Client: This site on MraZ mixes exposed hydrophobic side chains with acidic and basic ones. How does a nanobody cover the greasy parts while satisfying the charges?

The target is: MDAKGRVSIPSKFRKYINEAANETFVMTRGIVQCIDLYPLDLWREEVLPRINQLDDFDPEESIFKRLLFEYASEDKLDSQSRLLIPKKLIEFAEIEKDVLILGQNKKIEIWNPAIYEAHKKENTLSFAEIAKQVMSNKKK

The starting nanobody is: QLQLVESGGGLVQAGGSMRLSCAASGSVRHSLMGWHRQAPGKQRELVAAILDDLVLYDDSVKGRFTISRDNTKNTVYLQMNSLKVEDTAVYYCARREGFSSDPHIWGQGTQVTVSS

Predicted starting complex, target first:
């Protein structure tokens, strides 16, 4: 991330974006400590309708939906294919000089690399440990 | 290797109070944390959730239960007041990781028994 809070979007992610998005993205927080980045056409046509539908069936998703909209920001890539990240999202994701950018289906995720590594470690178990936990939980 | 360890459960008289604690091996600050409970013969149900400054309570516990969090200790609490026999359940701490399936990371649970 540069000194002005801009992040360059790699060309490998940009080539899958529909022209209808007009290089415009909606940025918001993830349910985990990352920034979710949606092309505008995906946001309007698929993501927003699904978010609105999920609210009726899951109370936890209702809380997250509220925060998701409070963090949401729409912006267009500049001439150097960069996005300006709002301060609220920088603070939430603890984004610093180095960023990790991942493709997830049709969305993009922006991470602090150390937070991403910590997140992976929290969910990593050996196969034996996972099997042991499943069998223990099954008995009770 | 995120672990959630509940404590504070036990036997209590109706009308009494109890505080549950959930110690997390990772950050709780920006995580969707919650308490769920499973009574005998029933499905696990959400009791309370916290995400940033937003809190949610099941209607059956509003005004009696309070969820809170200590970010420096990576601990989530459930203060339970005016306990009723129907509050008897195994209480689970959980962190929600996503939307596409039941993507919670669960603790092992702590038994709460409310006697009349």
């Amino acid at each position: 991330m540069d000194a002005k809070g801009r992040v360059s979007i790699p060309s490998k992610f940009r080539k899958y974006i529909n022209e209808a998005a007009n290089e415009t993205f909606v940025m918001t927080r993830g349910i985990v400590q990352c920034i979710d980045l949606y092309p505008l056409d995906l946001w309007r046509e698929e993501v927003l309708p699904r978010i609105n539908q999920l609210d009726d069936f899951d109370p936890e998703e209702s809380i997250f939906k509220r925060l998701l909209f409070e963090y949401a920001s729409e912006d267009k890539l500049d001439s150097q294919s960069r996005l300006l990240i709002p301060k609220k999202l920088i603070e939430f994701a603890e984004i610093e000089k180095d960023v990790l950018i991942l493709g997830q289906n049709k969305k993009i995720e922006i991470w602090n690399p150390a937070i991403y590594e910590a997140h992976k470690k929290e969910n990593t178990l050996s196969f034996a440990e996972i099997a042991k936990q499943v069998m223990s939980n099954k008995k009770k | 290797q995120l672990q959630l360890v509940e404590s504070g459960g036990g036997l209590v008289q109706a009308g009494g109070s109890m505080r549950l604690s959930c110690a997390a091996s990772g950050s709780v600050r920006h995580s969707l944390m919650g308490w769920h409970r499973q009574a005998p013969g029933k499905q696990r149900e959400l009791v309370a959730a916290i995400l940033d400054d937003l809190v949610l309570y099941d209607d059956s516990v509003k005004g009696r239960f309070t969820i809170s969090r200590d970010n420096t200790k990576n601990t989530v609490y459930l203060q339970m007041n005016s306990l009723k026999v129907e509050d008897t359940a195994v209480y689970y701490c959980a962190r929600r990781e996503g939307f596409s399936s039941d993507p919670h990371i669960w603790g092992q649970g702590t038994q709460v028994t409310v006697s009349s």

Consultant: That is best answered by comparing each mutant with the baseline, the best design so far. Every structure and binding effect here is a computed estimate, not a measurement. Numbering runs sequentially along each chain, without an antibody scheme, and mutations are always in the binder.

Client: Is p.Gly98Glu worth pursuing for binding?

Consultant: No, it is predicted to bind worse. Gly98 in CDR3 only grazes target Ile31, and the mutant has no reliable bound arrangement. The loop may need glycine's flexibility, or may not tolerate a charge beside that hydrophobic residue.

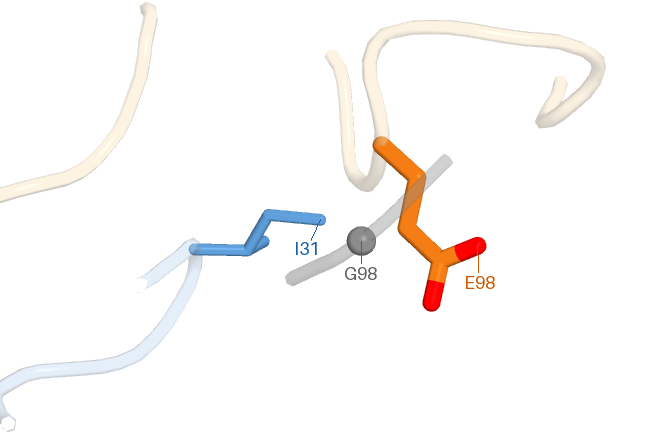
The p.Gly98Glu site beside target Ile31, with the old residue gray, the new one orange and the target blue. These views use one predicted model apiece and draw its polar contacts as dashes; the text follows the consensus of the predictions, so the two can differ.

Client: Where does p.His30Asp belong: stronger binder, weaker binder or no change?

Consultant: Weaker binder, by a large predicted margin. His30 in CDR1 rests against target Phe92 and makes a backbone hydrogen bond to target Arg29. With aspartate, the placement of the binder becomes uncertain. A small carboxylate is probably a poor substitute for a ring against phenylalanine.

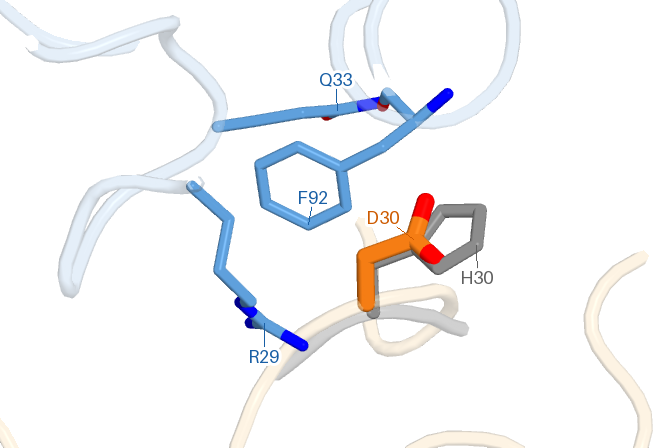
The p.His30Asp site with target Arg29, Gln33 and Phe92.

Client: Suppose someone swaps in p.Leu56Arg. Is that an upgrade?

Consultant: Yes, a large predicted upgrade, and it becomes the baseline. Like leucine, this CDR2 arginine lies against target Pro59 and Ile63. Binder Ala49 gains contact with target Pro59 and Glu60, and binder Leu51 with target Arg29. However, Arg56 sits near the target's positive Arg66, and binder Arg96 loses its salt bridge to target Asp58, so the contacts do not readily explain the size of the gain.

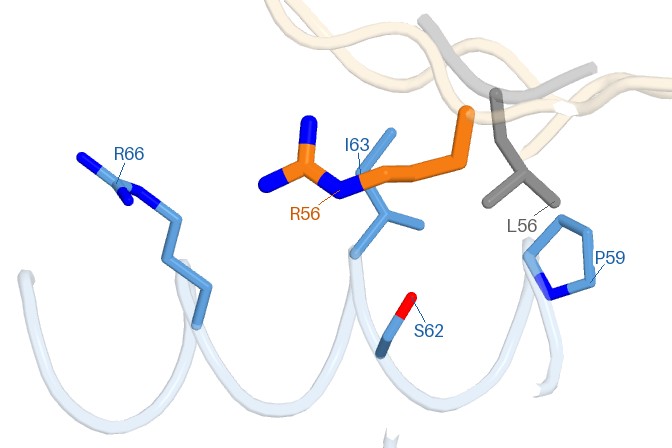
The p.Leu56Arg site with target Pro59, Ser62, Ile63 and Arg66.

Client: Could p.Leu54Phe with p.Arg56Tyr weaken the interaction?

Consultant: Yes, the pair is predicted to weaken it. In CDR2, Phe54 keeps leucine's contacts with target Ile63 and Leu67 but trades Arg66 for Glu70. Tyr56 keeps target Pro59 and lets go of Ile63, while binder His36 loses its hydrogen bond to target Glu60. The rings may sit awkwardly along this helix, though neither can be blamed individually.

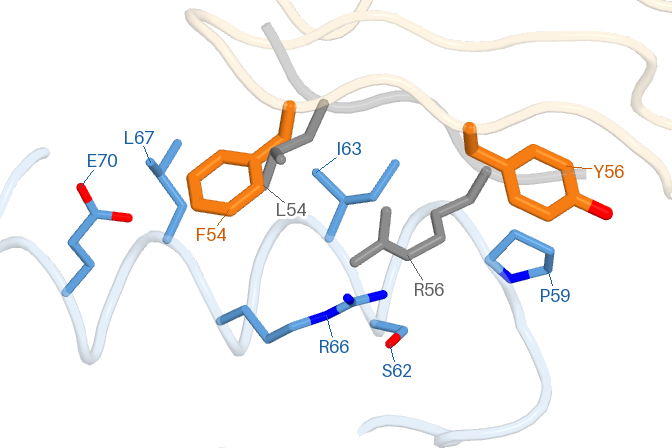
The p.Leu54Phe and p.Arg56Tyr sites with target Pro59, Ile63, Arg66, Leu67 and Glu70.

Client: What would you expect from p.Asp52Phe?

Consultant: Expect much weaker binding. Asp52 in CDR2 forms a salt bridge with target Arg29 and touches target Leu67. Phenylalanine cannot supply the opposite charge, which plausibly explains why no convincing complex emerges.

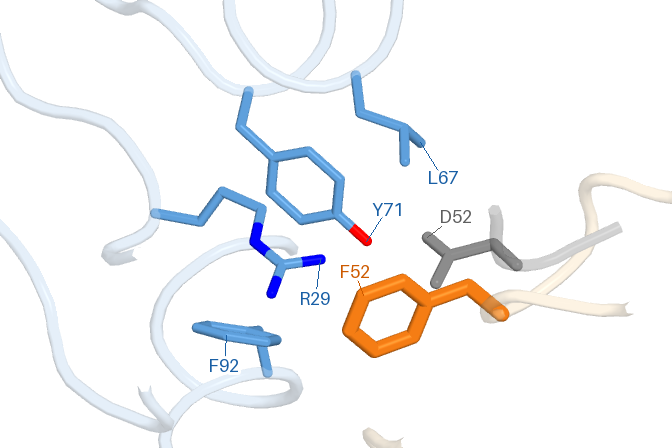
The p.Asp52Phe site with target Arg29, Leu67, Tyr71 and Phe92.

Client: Is the p.Phe99Leu mutant worth pursuing?

Consultant: No, its modelled binding is worse. Phe99 in CDR3 nestles among the target's Ile31, Leu54, Glu61 and Phe64. Leucine retains only Phe64 of these, although it adds a backbone hydrogen bond to target Arg50. The smaller side chain seems to underfill this largely hydrophobic patch.

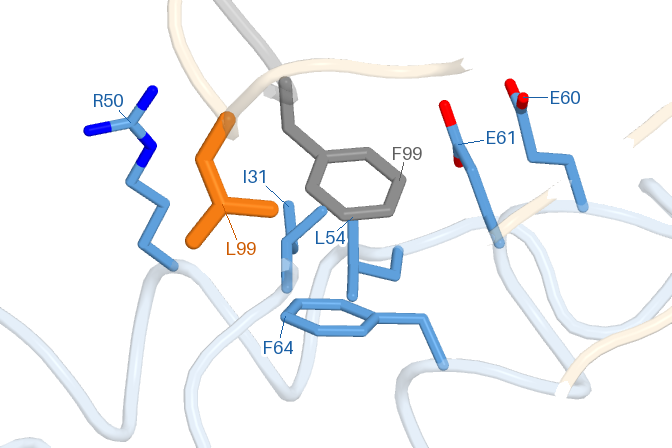
The p.Phe99Leu site with target Ile31, Arg50, Leu54, Glu61 and Phe64.

Client: How would you sort p.Arg96Lys with p.Ile105Val: stronger, weaker or unchanged?

Consultant: Much weaker, by prediction. In CDR3, Arg96 lies against target Ile31 and forms a salt bridge with target Glu60, whereas lysine hardly reaches either. Ile105 only brushes target Asn123, and valine has no consistent partner. Arginine's reach and broad charged tip may matter, but the mutations are not separated here.

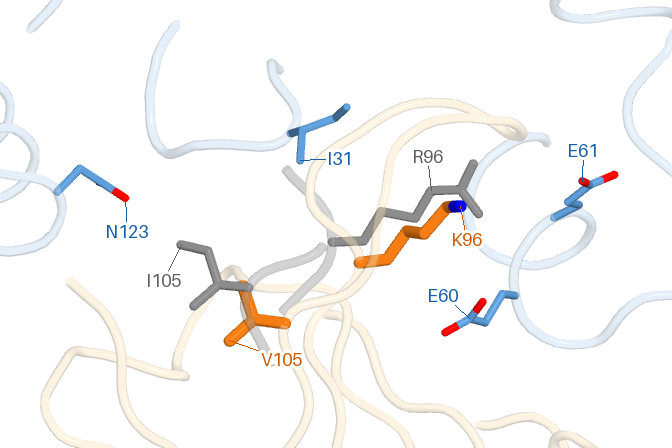
The p.Arg96Lys and p.Ile105Val sites with target Ile31, Glu60, Glu61 and Asn123.

Client: Would p.Asp52Glu be an upgrade?

Consultant: No, the prediction is more of a wash, so Asp52 stays. Glutamate preserves both the salt bridge to target Arg29 and the contact with target Leu67. Alongside the phenylalanine result, this suggests that negative charge matters more here than exact length.

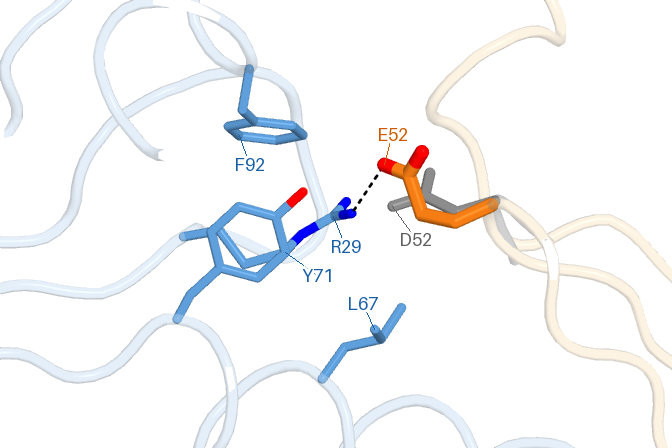
The p.Asp52Glu site with target Arg29, Leu67, Tyr71 and Phe92.

Client: Could p.Leu51Ile weaken binding?

Consultant: Unlikely; it is expected to stay similar, and the baseline stands. Leu51 in CDR2 contacts target Arg29, Ile63, Phe64 and Leu67, and isoleucine keeps all but Phe64. An equally large hydrophobic side chain apparently serves about as well despite its different branching.

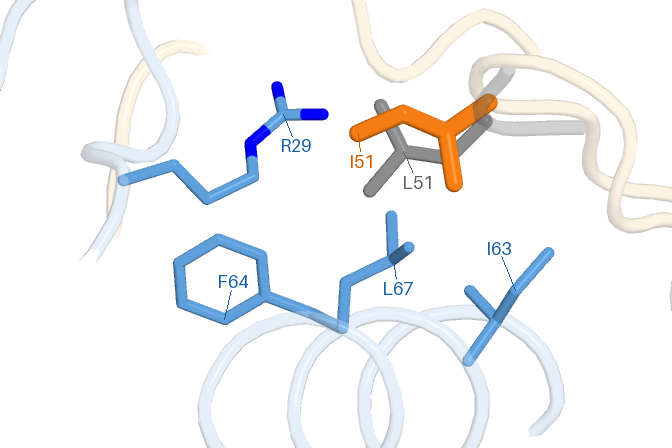
The p.Leu51Ile site with target Arg29, Ile63, Phe64 and Leu67.

Client: What should happen with p.His104Arg?

Consultant: Expect roughly unchanged binding, so His104 remains. This CDR3 histidine leans on target Glu60 and hydrogen bonds to it. Arginine makes a salt bridge instead, while binder Arg96 loses its packing against the same glutamate. One polar arrangement seems to replace another with little net benefit.

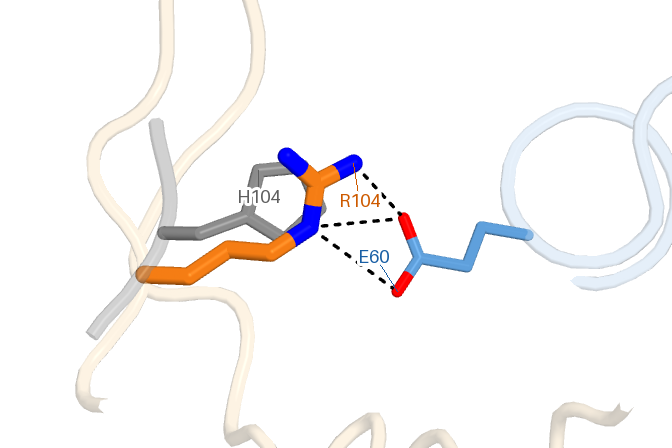
The p.His104Arg site with target Glu60.

Client: Is p.Leu51Phe worth pursuing?

Consultant: Yes, it is predicted to bind better, and it joins Arg56 in the baseline. The ring keeps leucine's contacts with target Arg29, Ile63, Phe64 and Leu67 and extends to Ile31, which binder Leu32 now touches too. Fuller coverage of this hydrophobic surface probably outweighs the loss of binder His30's backbone hydrogen bond to target Arg29.

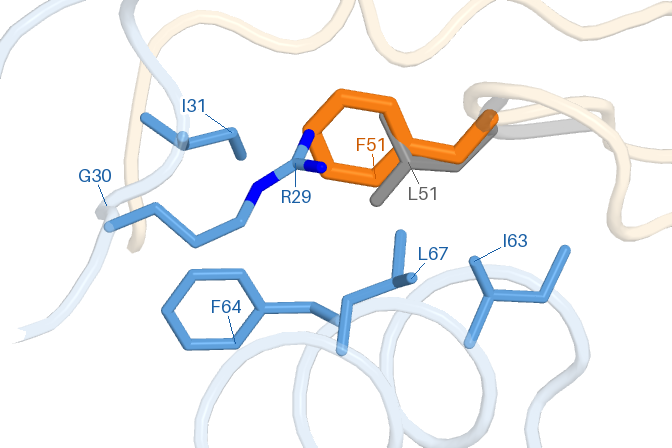
The p.Leu51Phe site with target Arg29, Ile31, Ile63, Phe64 and Leu67.

Client: Which bin takes p.Val55Ala with p.Pro103Tyr: stronger, weaker or no change?

Consultant: No appreciable change in predicted binding, so the baseline holds. Position 55 in CDR2 skims target Ile63 with either side chain. In CDR3, Pro103 has no stable partner, whereas tyrosine reaches target Leu125, Ile130 and Gln133. Binder His36 loses its hydrogen bond to target Glu60, so gains and costs may cancel.

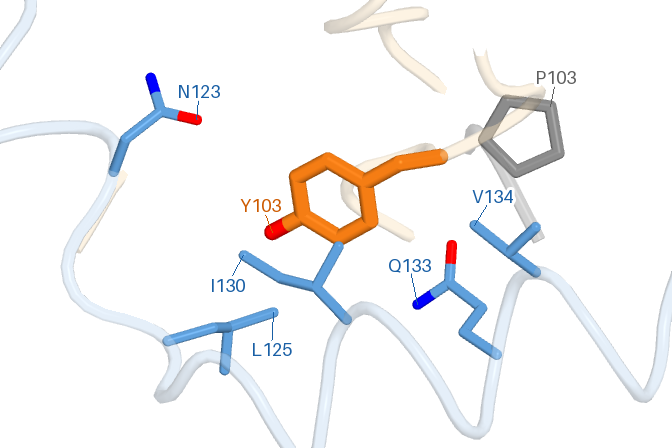
The p.Pro103Tyr site with target Asn123, Leu125, Ile130, Gln133 and Val134.

Client: Suppose p.Phe99Trp goes in. Is that an upgrade?

Consultant: No, a predicted downgrade. Tryptophan keeps the target's Ile31 and Phe64 but exchanges its Leu54 for the charged Glu61. Hydrogen bonds from binder His36 to target Glu60 and from binder Glu97 to target Asn123 disappear. In this version of the loop, the larger ring appears to fit less well.

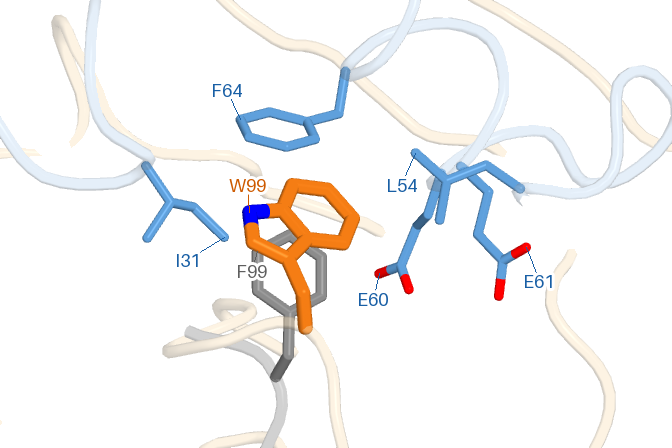
The p.Phe99Trp site with target Ile31, Leu54, Glu60, Glu61 and Phe64.

Client: Could p.Arg95Gly weaken the interaction?

Consultant: Yes, it is expected to weaken it greatly. Arg95 in CDR3 forms a salt bridge with target Glu122, and the glycine mutant cannot be placed on the target with confidence. Removing the side chain eliminates that pairing and may also loosen the base of the loop.

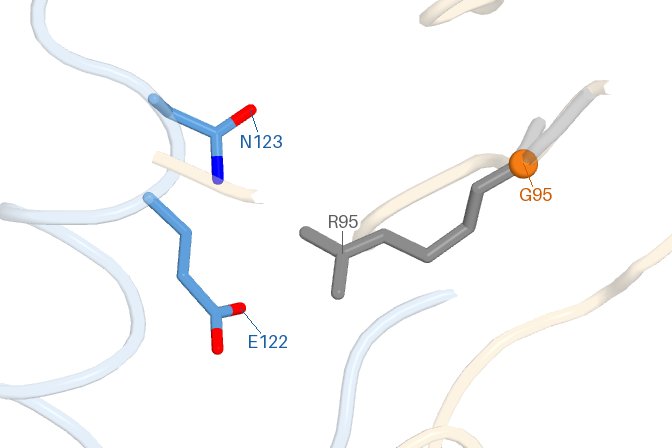
The p.Arg95Gly mutant laid onto the baseline's pose, with target Glu122 and Asn123.

Client: What would you expect from p.Leu54Trp?

Consultant: Expect far weaker binding. The binder's Leu54 lies against target Ile63, Arg66 and Leu67, and tryptophan touches the same residues, so the contacts leave the drop unexplained. Excess bulk against the helix is one possibility.

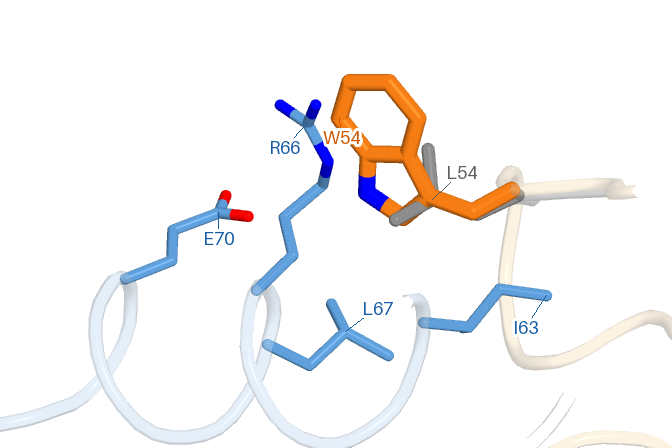
The p.Leu54Trp site with target Ile63, Arg66, Leu67 and Glu70.

Client: Is p.Glu97Trp worth pursuing?

Consultant: No, its computed binding is much worse. Glu97 in CDR3 hydrogen bonds to target Asn123, while tryptophan merely rests against it. Binder Phe99 also loses the target's Leu54, and binder His36 and His104 lose interactions with target Glu60. The bulky ring may disturb how the whole loop sits.

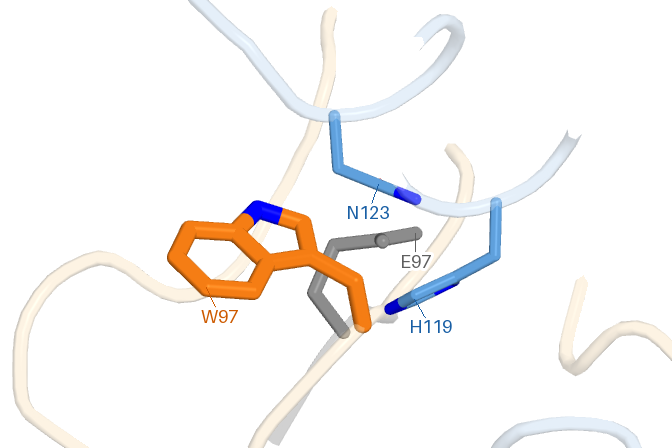
The p.Glu97Trp site with target His119 and Asn123.

Client: Sort p.Phe99Trp with p.Pro103Tyr: stronger, weaker or no change?

Consultant: Stronger, by prediction, and both enter the baseline. Compared with phenylalanine, Trp99 leaves target Ile31, keeps target Leu54 and Phe64, and adds target Val47, Arg50 and Ile51. Tyr103 again covers target Leu125, Ile130 and Gln133, and binder Ser100 gains a backbone hydrogen bond to target Arg50. Since Trp99 alone is unfavorable and Tyr103 alongside Ala55 is neutral, the mutations seem to cooperate. Replacing proline may let the loop seat tryptophan in a more hydrophobic spot.

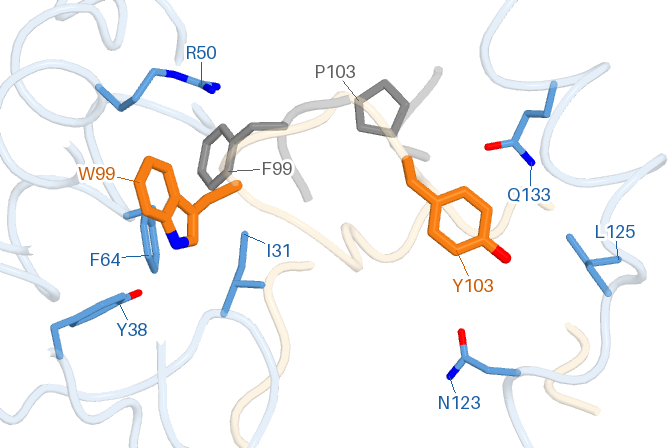
The p.Phe99Trp and p.Pro103Tyr sites with target Ile31, Arg50, Phe64, Leu125 and Gln133.

Client: Would p.Arg96Asn with p.His104Phe be an upgrade?

Consultant: No, a large predicted downgrade, with no dependable binding geometry. In the baseline, Arg96 forms salt bridges with target Glu60 and Glu61, while His104 hydrogen bonds to Glu60 and has a backbone hydrogen bond to target Gln133. Asparagine lacks the charge and phenylalanine the polar ring, so the glutamates probably go poorly satisfied. Each mutation's share is unknown.

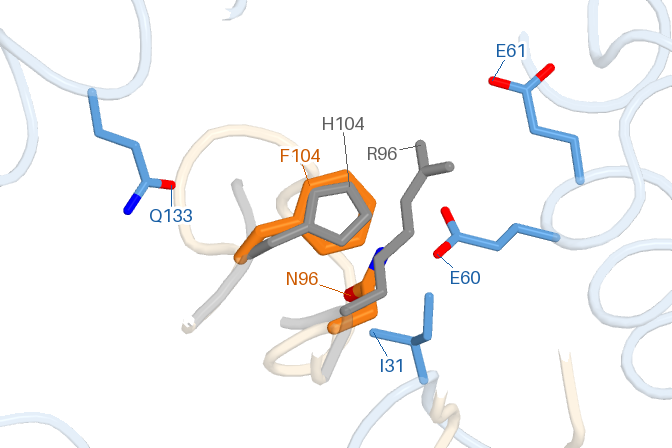
The p.Arg96Asn and p.His104Phe mutant laid onto the baseline's pose, with target Ile31, Glu60, Glu61 and Gln133.

Client: Which design comes out best overall?

Consultant: The one carrying p.Leu51Phe, p.Leu56Arg, p.Phe99Trp and p.Pro103Tyr. It is predicted to bind far better than the start, with a confidently modelled interface.

Its sequence is: QLQLVESGGGLVQAGGSMRLSCAASGSVRHSLMGWHRQAPGKQRELVAAIFDDLVRYDDSVKGRFTISRDNTKNTVYLQMNSLKVEDTAVYYCARREGWSSDYHIWGQGTQVTVSS

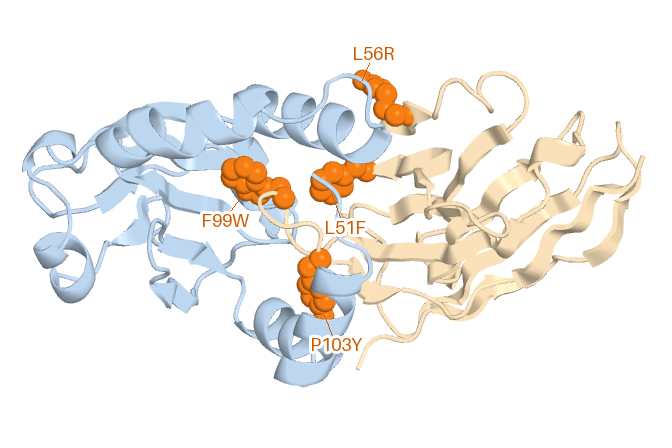
The whole final complex, with the target pale blue, the binder pale orange and side chains that differ from the start as orange spheres.

Client: So what does this target want from a binder?

Consultant: The predictions favor hydrophobic packing bordered by matched charges. Against the target helix bearing Ile63 and Leu67, they prefer phenylalanine at binder position 51, leucine at 54 and arginine at 56, although the reason for that arginine's advantage is unclear. In CDR3 they favor Trp99 together with Tyr103, and otherwise Phe99.

Around that packing, they favor an acid at binder position 52 for target Arg29, arginine at 95 for target Glu122, and arginine at 96 for target Glu60 and Glu61, supported by histidine or arginine at 104. Binder His30, Glu97 and Gly98 each fare better than the alternative considered. The predictions argue against removing the charged partners, shrinking position 99 to leucine, or putting tryptophan at 54 or 97.